Designing a minibinder against the ribonuclease P protein component from unclassified Ferrovum

The target is the ribonuclease P protein component from unclassified Ferrovum.

Target sequence: MANEKSFVGCDFNAVLARRCGKRGKLFRLFALPNGLDYGRFGQTVAKKICPKAVSRNYMKRVTRQLFRKHASDLMGLDVVLMHQTPFTSFTYNDVALEFEYLVKAIQSCRDLSSI

Starting binder, 94 residues: QGPFPYYSDDGDSPSMEDLENIEKTARFRLELIRMILNDLSPAERRRNPRAVRLYRQAEAAFNAGDYETAMVYLRQASAEAKRILDEKSRELDQ

The two are predicted to dock like this:
Amino acid sequence: MANEKSFVGCDFNAVLARRCGKRGKLFRLFALPNGLDYGRFGQTVAKKICPKAVSRNYMKRVTRQLFRKHASDLMGLDVVLMHQTPFTSFTYNDVALEFEYLVKAIQSCRDLSSI
Amino acid sequence: QGPFPYYSDDGDSPSMEDLENIEKTARFRLELIRMILNDLSPAERRRNPRAVRLYRQAEAAFNAGDYETAMVYLRQASAEAKRILDEKSRELDQ
């Protein structure tokens, strides 16, 4: 029922409605150009996917740190991250590699010429 | 067993649970690196033959059930994959 959302300064529904994104093993990223000189980040992790609040909070902290680390690559984008798989059994480097891959993949969302 | 077993300070002999975790980690890394390499153009793959070779070696070891050997190759393949992605980041910045 209730997805736990963390969203700062962007319209979560507008980002998802564009349907521009990339799906990985752990996350799915959606992105929408925002016309600003910085990025904005929102994320969800359903209780059904990760029942323990401590684990959800940990995963949200890790992905916020990764967003901040990639801030230059995400400038001008509103980004929504949807958690698909808990990553408690994976190393930080594993999680970070997928995150970077997805960040690179969503750069095509800057090009609105998907006519 | 908690949600935070990511960092081990001491190297230990693997348990049966550790062996199962090695297979799951190797499978995840193998699939992730395959996904990254499949998104490369043929020209990009030709420019990065070490990444492709390391992936194929890891896949062969994984399919043979030798997850420790697979992890050795996967660690190197992950480093190659990160280098490739970092190069794409520089291209996007300038």

Every structure and binding outcome here is computed, not measured.

Following F28→Y + M35→N, the binder is predicted to bind more strongly. The binder's Y28, on helix 1, still lies against the target's K25, L26, F90 and D94, and its added hydroxyl hydrogen-bonds to E98. The shorter N35 stays on the target's Y101 but no longer reaches G24. Either replacement could be responsible, and both are carried forward.

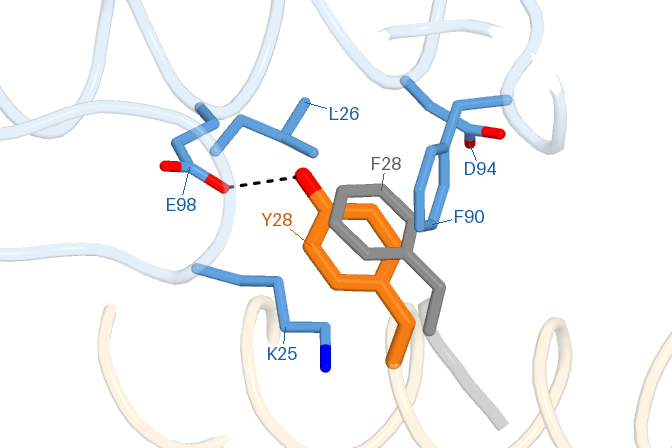
F28→Y among the target's K25, L26, F90, D94 and E98, with the old side chain gray, the new one orange and target residues blue. Dashes in these pictures mark polar contacts in a single prediction; the description keeps to bonds found in a majority of the models.

Between the best design so far and the A81→M + L85→A + K88→R mutant, the predicted better binder is the former, by far. The mutant has no reliable placement on the target. These helix 4 positions previously touched the target's L97 (from A81), E100 and Y101 (from L85) and K104 (from K88). Methionine may crowd L97, while alanine may leave a gap beside Y101.

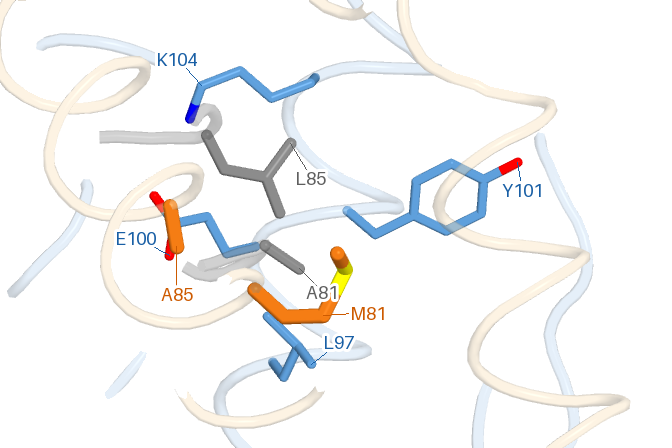
L85→A and A81→M overlaid on the earlier pose, near the target's L97, E100 and Y101.

For A81→E + K82→Y + L85→M, predicted binding is sharply down, and the docking becomes uncertain. Glutamate at binder position 81 would put a charge against the target's greasy L97. Replacing K82 removes a salt bridge to the target's E100, though also a possible repulsion from K69. Methionine at 85 stays hydrophobic but lacks leucine's branched shape.

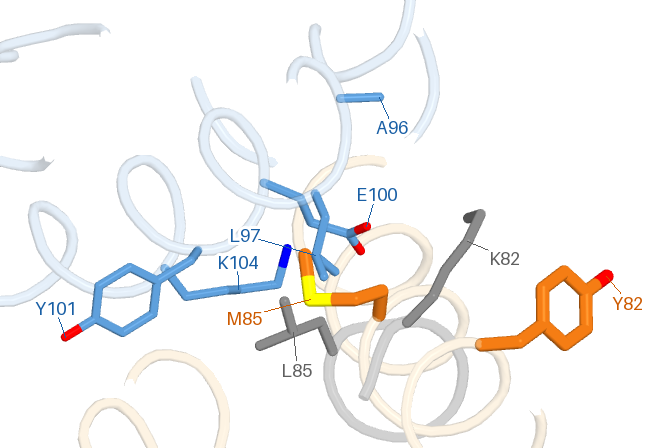
L85→M and K82→Y overlaid on the earlier pose, by the target's L97, E100 and Y101.

G2→P + S13→E + D93→N probably leaves the binder holding the target more tightly, according to the prediction. The binder's D93, at the end of helix 4, sat close to the target's D73, like charge against like. Neutral N93 hydrogen-bonds to it instead. That is the likeliest explanation, since loop positions 2 and 13 make no lasting target contact before or after, but it isn't tested alone. All three replacements stay.

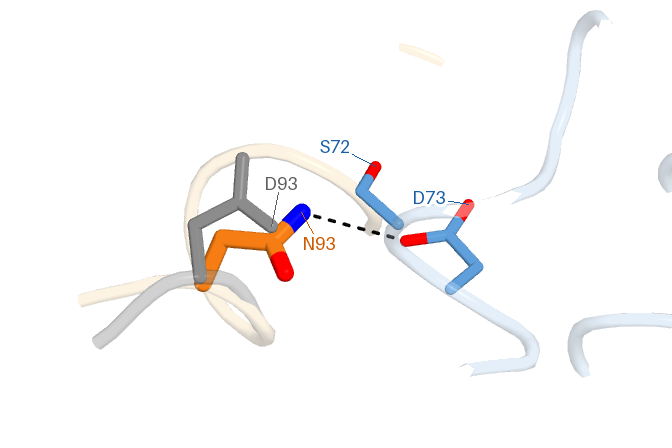
D93→N beside the target's S72 and D73.

Given I36→A + L85→N + N93→G, the model expects greatly diminished binding and finds no convincing arrangement of the complex. The binder's I36 and L85 both leaned on the target's Y101, one from each helix, and I36 also covered L97. Shrinking one and making the other polar plausibly strips that hydrophobic patch. Glycine also gives up the hydrogen bond to the target's D73.

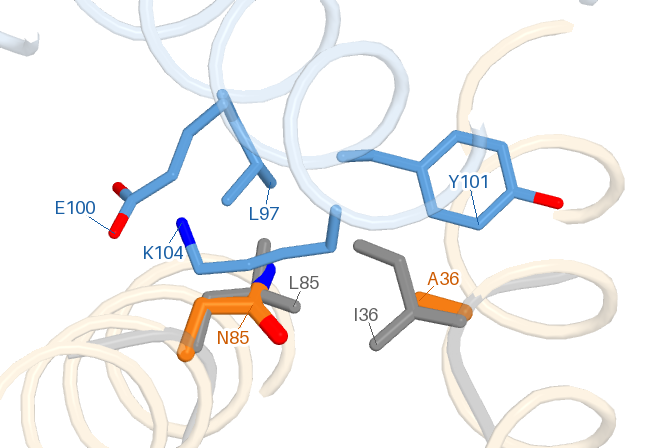
L85→N and I36→A overlaid on the earlier pose, around the target's L97 and Y101.

Applied to the best design so far, L85→A + D86→T + S89→N strongly disfavors predicted binding, with no dependable pose. Threonine removes the binder's negative charge near the target's E100, which ought to help. However, alanine again takes away most of the side chain covering the target's E100 and Y101, and asparagine may not reproduce the hydrogen bonds from the binder's S89 to the target's D73 and K104.

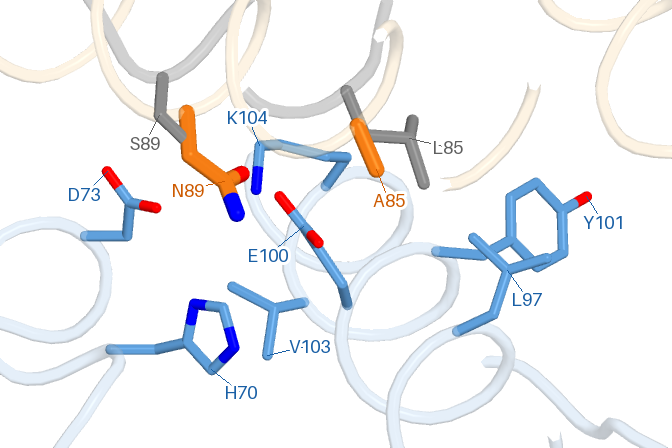
L85→A and S89→N overlaid on the earlier pose, near the target's D73, E100, Y101 and K104.

Following Y28→H + S78→W, the binder is predicted to bind far more weakly, and its position is unresolved. Histidine is smaller and more polar than tyrosine, so it may fill the site between the target's K25, L26 and F90 poorly. The binder's S78, on helix 4, only grazed the target's L97, but that doesn't guarantee room for tryptophan.

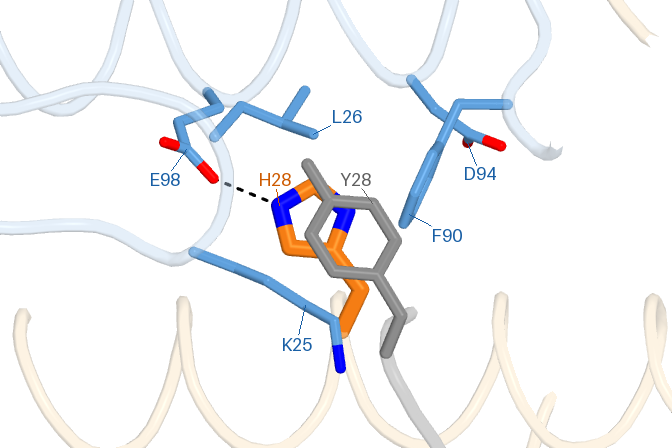
Y28→H among the target's K25, L26, F90, D94 and E98.

Of the best design so far and the N35→V + L85→D + N93→T mutant, the model much prefers the former and can't place the mutant with confidence. Aspartate at binder position 85 would set a negative charge beside the target's E100, where leucine offered a nonpolar surface. Valine and threonine both branch close to the backbone, which tends to suit helices poorly, and they displace asparagines that met the target's Y101 and D73.

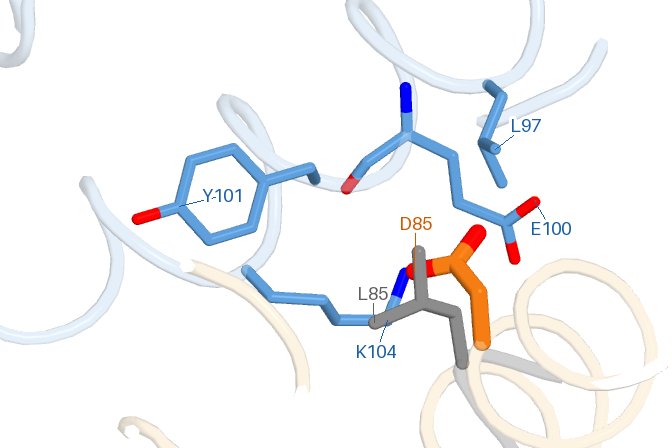
L85→D overlaid on the earlier pose, next to the target's E100 and Y101.

The call for D10→N + L32→I + D39→S is that predicted binding is far down, with no trustworthy pose. The binder's L32, on helix 1, nestled among the target's L97, E98 and Y101, and isoleucine carries the same bulk in a different shape. Serine may be too short to keep the hydrogen bond from the binder's D39 to that same tyrosine. Loop residue D10 had no regular contact to lose.

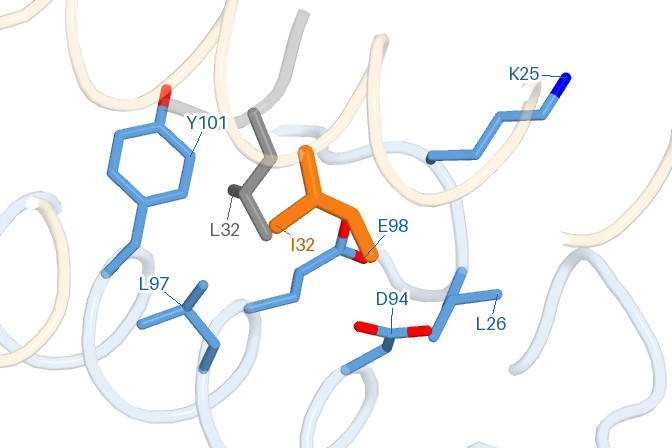
L32→I beside the target's L97, E98 and Y101.

N35→M + S78→L + L92→R probably loosens binding in the model, and the binder shifts. Its M35 regains the target's G24 and keeps Y101, while L78 only brushes the target's D94 and L97. R92, on helix 4, keeps the target's Q107 but loses K104, perhaps because both are positive. The binder's L32 also slips off the target's Y101. New contacts, including a salt bridge from the binder's D39 to the target's K22, apparently don't compensate.

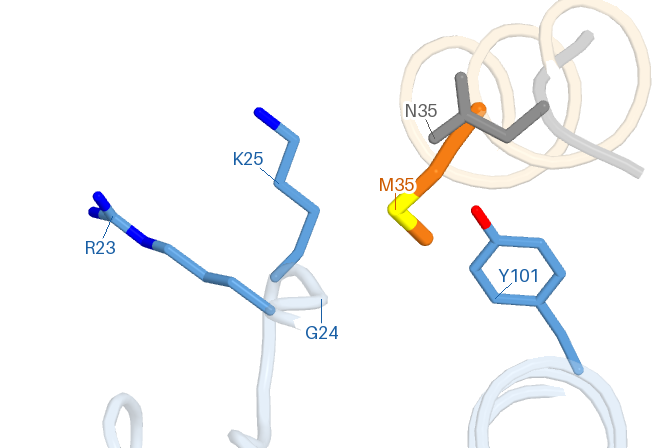
N35→M near the target's G24, K25 and Y101.

Given L32→K + A81→M + D86→N, the model expects much poorer binding and settles on no credible complex. Lysine at binder position 32 might pair with the target's E98, but it would also bring a charge onto L97 and Y101. Methionine at 81 may again be too large against L97. Any benefit from removing the binder's charge near the target's E100 is hidden.

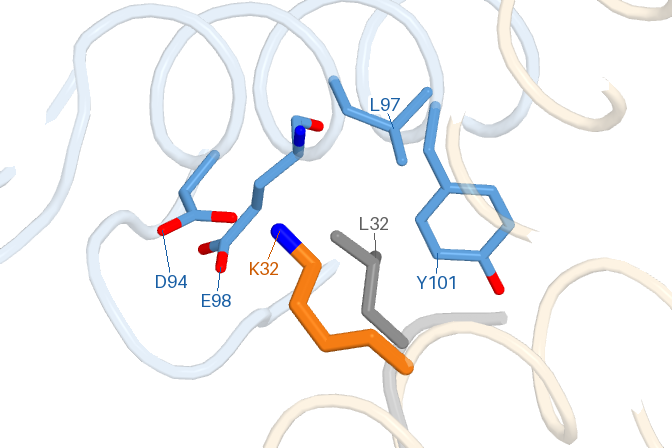
L32→K overlaid on the earlier pose, among the target's L97, E98 and Y101.

Applied to the best design so far, Y28→L + D39→S + L85→R heavily disfavors predicted binding, leaving the pose in doubt. Leucine offers no flat ring to the target's K25, L26 and F90, and cannot hydrogen-bond to E98 or the D94 backbone as tyrosine did. The other two replacements both disturb the binder's hold on the target's Y101, so the blame can't be divided.

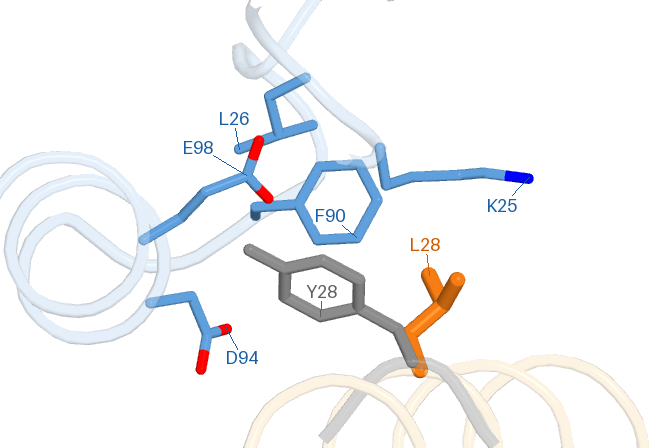
Y28→L overlaid on the earlier pose, by the target's K25, L26 and F90.

Following D18→N + T25→V + Y28→F, the binder is predicted to bind more strongly, in a shifted pose. On helix 1, T25 had no persistent contact, whereas nonpolar V25 rests on the target's S89 and F90. The binder's F28 loses the tyrosine's hydrogen bonds but touches the same target residues, suggesting that the ring matters more than the hydroxyl. Position 18 remains out of contact, while the binder's loop residue Y6 now meets the target's Y58, F87 and T88. All three replacements are carried forward.

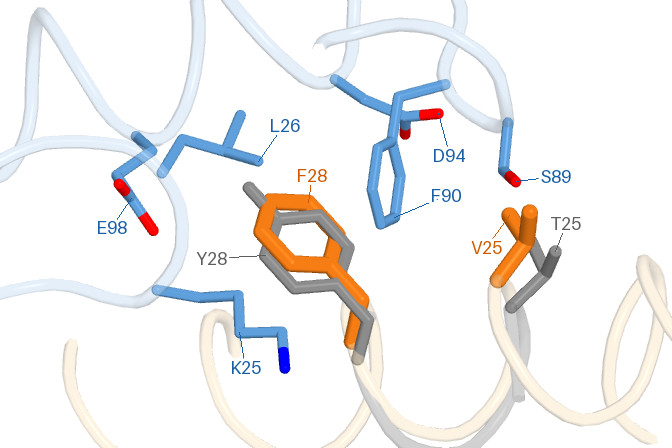
Y28→F and T25→V near the target's K25, L26, S89 and F90.

Between the best design so far and the Y6→V + D86→E mutant, neither is predicted to be clearly the better binder. V6 lets go of the target's Y58, M59, F87 and T88, so this loop contact looks dispensable. The binder's E86 lacks the backbone hydrogen bond that D86 made with the target's E100, and still puts a like charge nearby. The mutant isn't kept.

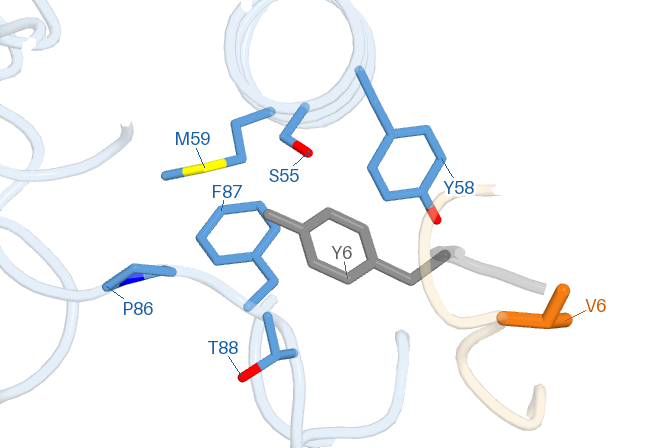
Y6→V by the target's Y58, M59, F87 and T88.

The call for Y6→M + K24→Y is that predicted binding is about flat. The binder's M6 moves to a different patch, the target's T91, Y92 and V95, which fits a loosely anchored loop. Y24, on helix 1, keeps the lysine's contacts with the target's S89 and F90 and adds K25, with no evident net benefit. The best design so far stands.

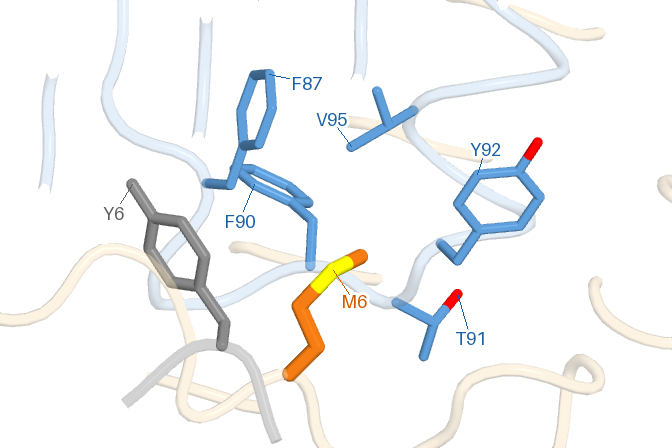
Y6→M near the target's T91, Y92 and V95, with the old binder overlaid on the new pose.

P2→V + L85→R + S89→Y probably leaves binding far looser in the model, which yields no firm pose. Arginine at binder position 85 could in principle pair with the target's E100, but it replaces leucine's snug cover of Y101 and brings a positive charge near K104. Tyrosine is far bulkier than the binder serine that bridged the target's D73 and K104. Position 2 had no stable contact.

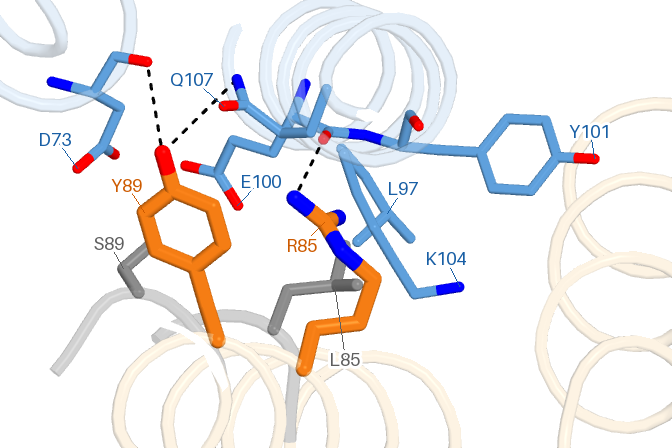
L85→R and S89→Y near the target's D73, E100, Y101 and K104.

Given V25→H + N35→M, the model expects greatly diminished binding. The binder's H25 hydrogen-bonds to the target's D94 but abandons S89 and F90, while M35 stays on Y101. The binder's N21 loses its hydrogen bond to the target's S89, and F28 and L32 lose E98 and Y101 respectively. Salt bridges appear to the target's K22, K25 and E100, yet seem a poor trade for the close packing.

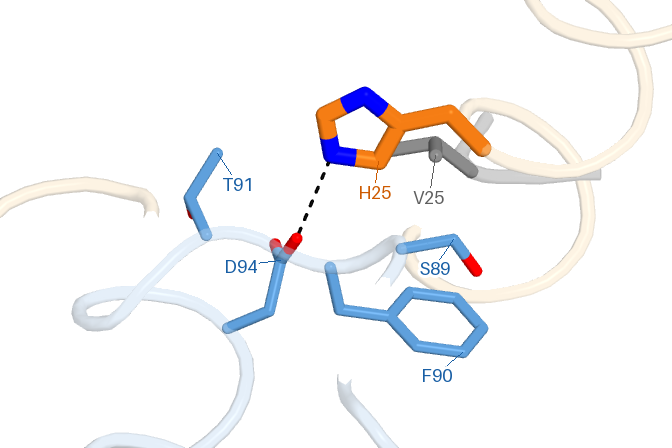
V25→H beside the target's S89, F90 and D94.

Applied to the best design so far, P2→G + V25→N + R29→H strongly disfavors predicted binding, and the pose moves. The binder's polar N25 only skims the target's S89, F90 and D94, again suggesting that this spot prefers a nonpolar group. H29, on helix 1, touches and hydrogen-bonds to the target's D94 but forfeits arginine's salt bridge. The binder's N21 again loses its hydrogen bond, and position 2 stays out of contact.

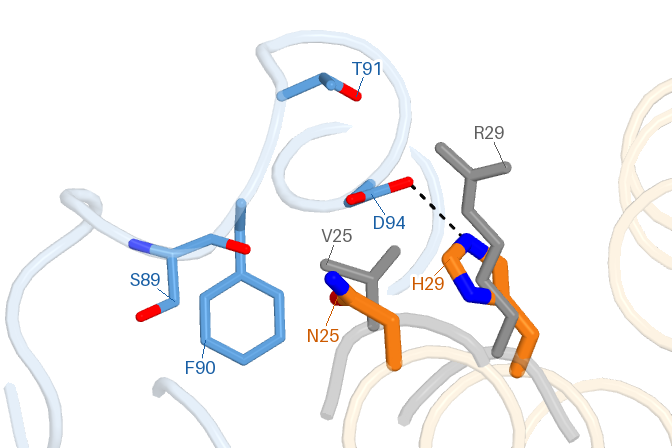
V25→N and R29→H near the target's S89, F90 and D94.

Following D10→N + N21→Q + K24→N, the binder is predicted to bind about as strongly as before. Its Q21 touches the target's S89 without the hydrogen bond, N24 leaves the target's S89 and F90, and N10 remains free. These contacts at the edge of helix 1 look optional, so the lost N21 bond alone is unlikely to explain the drops in the V25 mutants. Nothing is carried forward.

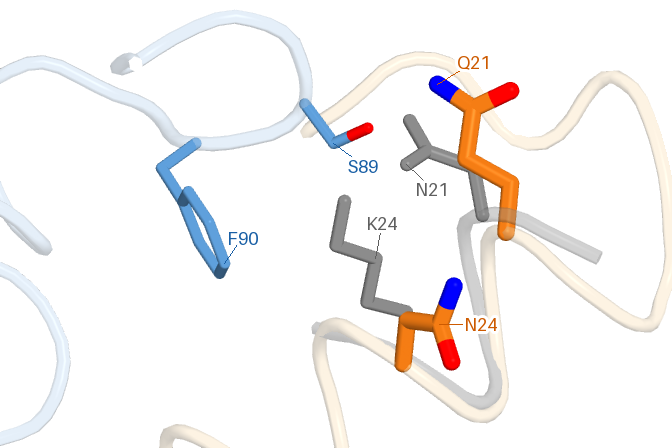
K24→N and N21→Q by the target's S89 and F90.

The best design overall is the one reached with D18→N + T25→V + Y28→F. Relative to the start it carries G2→P + S13→E + D18→N + T25→V + M35→N + D93→N, with position 28 back at phenylalanine. It is predicted to bind far better than the start, with a confidently modelled interface.

Final sequence: QPPFPYYSDDGDEPSMENLENIEKVARFRLELIRNILNDLSPAERRRNPRAVRLYRQAEAAFNAGDYETAMVYLRQASAEAKRILDEKSRELNQ

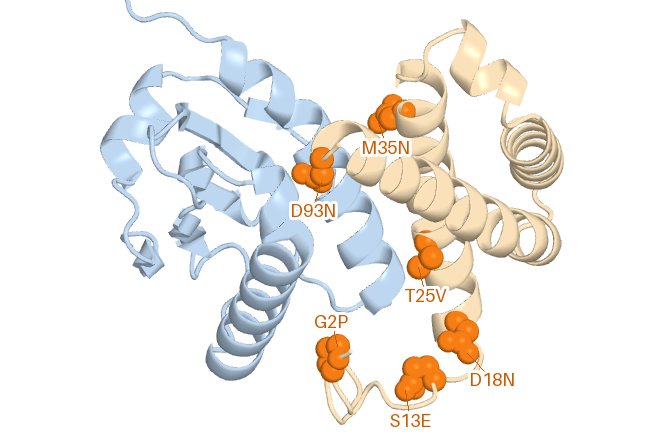
The final complex, with the target pale blue, the binder pale orange and side chains that differ from the start as orange spheres.

What the predictions favor is close, mostly hydrophobic packing by binder helices 1 and 4, although every mutant combines replacements, so individual preferences are inferred. The target's L97 and Y101 are covered by the binder's L32, I36, a small A81 and L85, with N35 and the hydrogen-bonding D39 alongside. Around the target's F90, the predictions favor a phenylalanine or tyrosine ring at binder position 28 and a nonpolar valine at 25. The target's acids suit complementary partners: the binder's R29 for D94, and its neutral S89 and N93 for D73.

The predictions argue against replacing the binder's L85, since every mutant that does so loses its pose, as do those changing L32 or enlarging A81. They also discourage polar residues at binder position 25, methionine at 35 and an acid facing the target's D73. Binder positions 6, 21 and 24 appear tolerant, and extra salt bridges don't seem to make up for lost packing.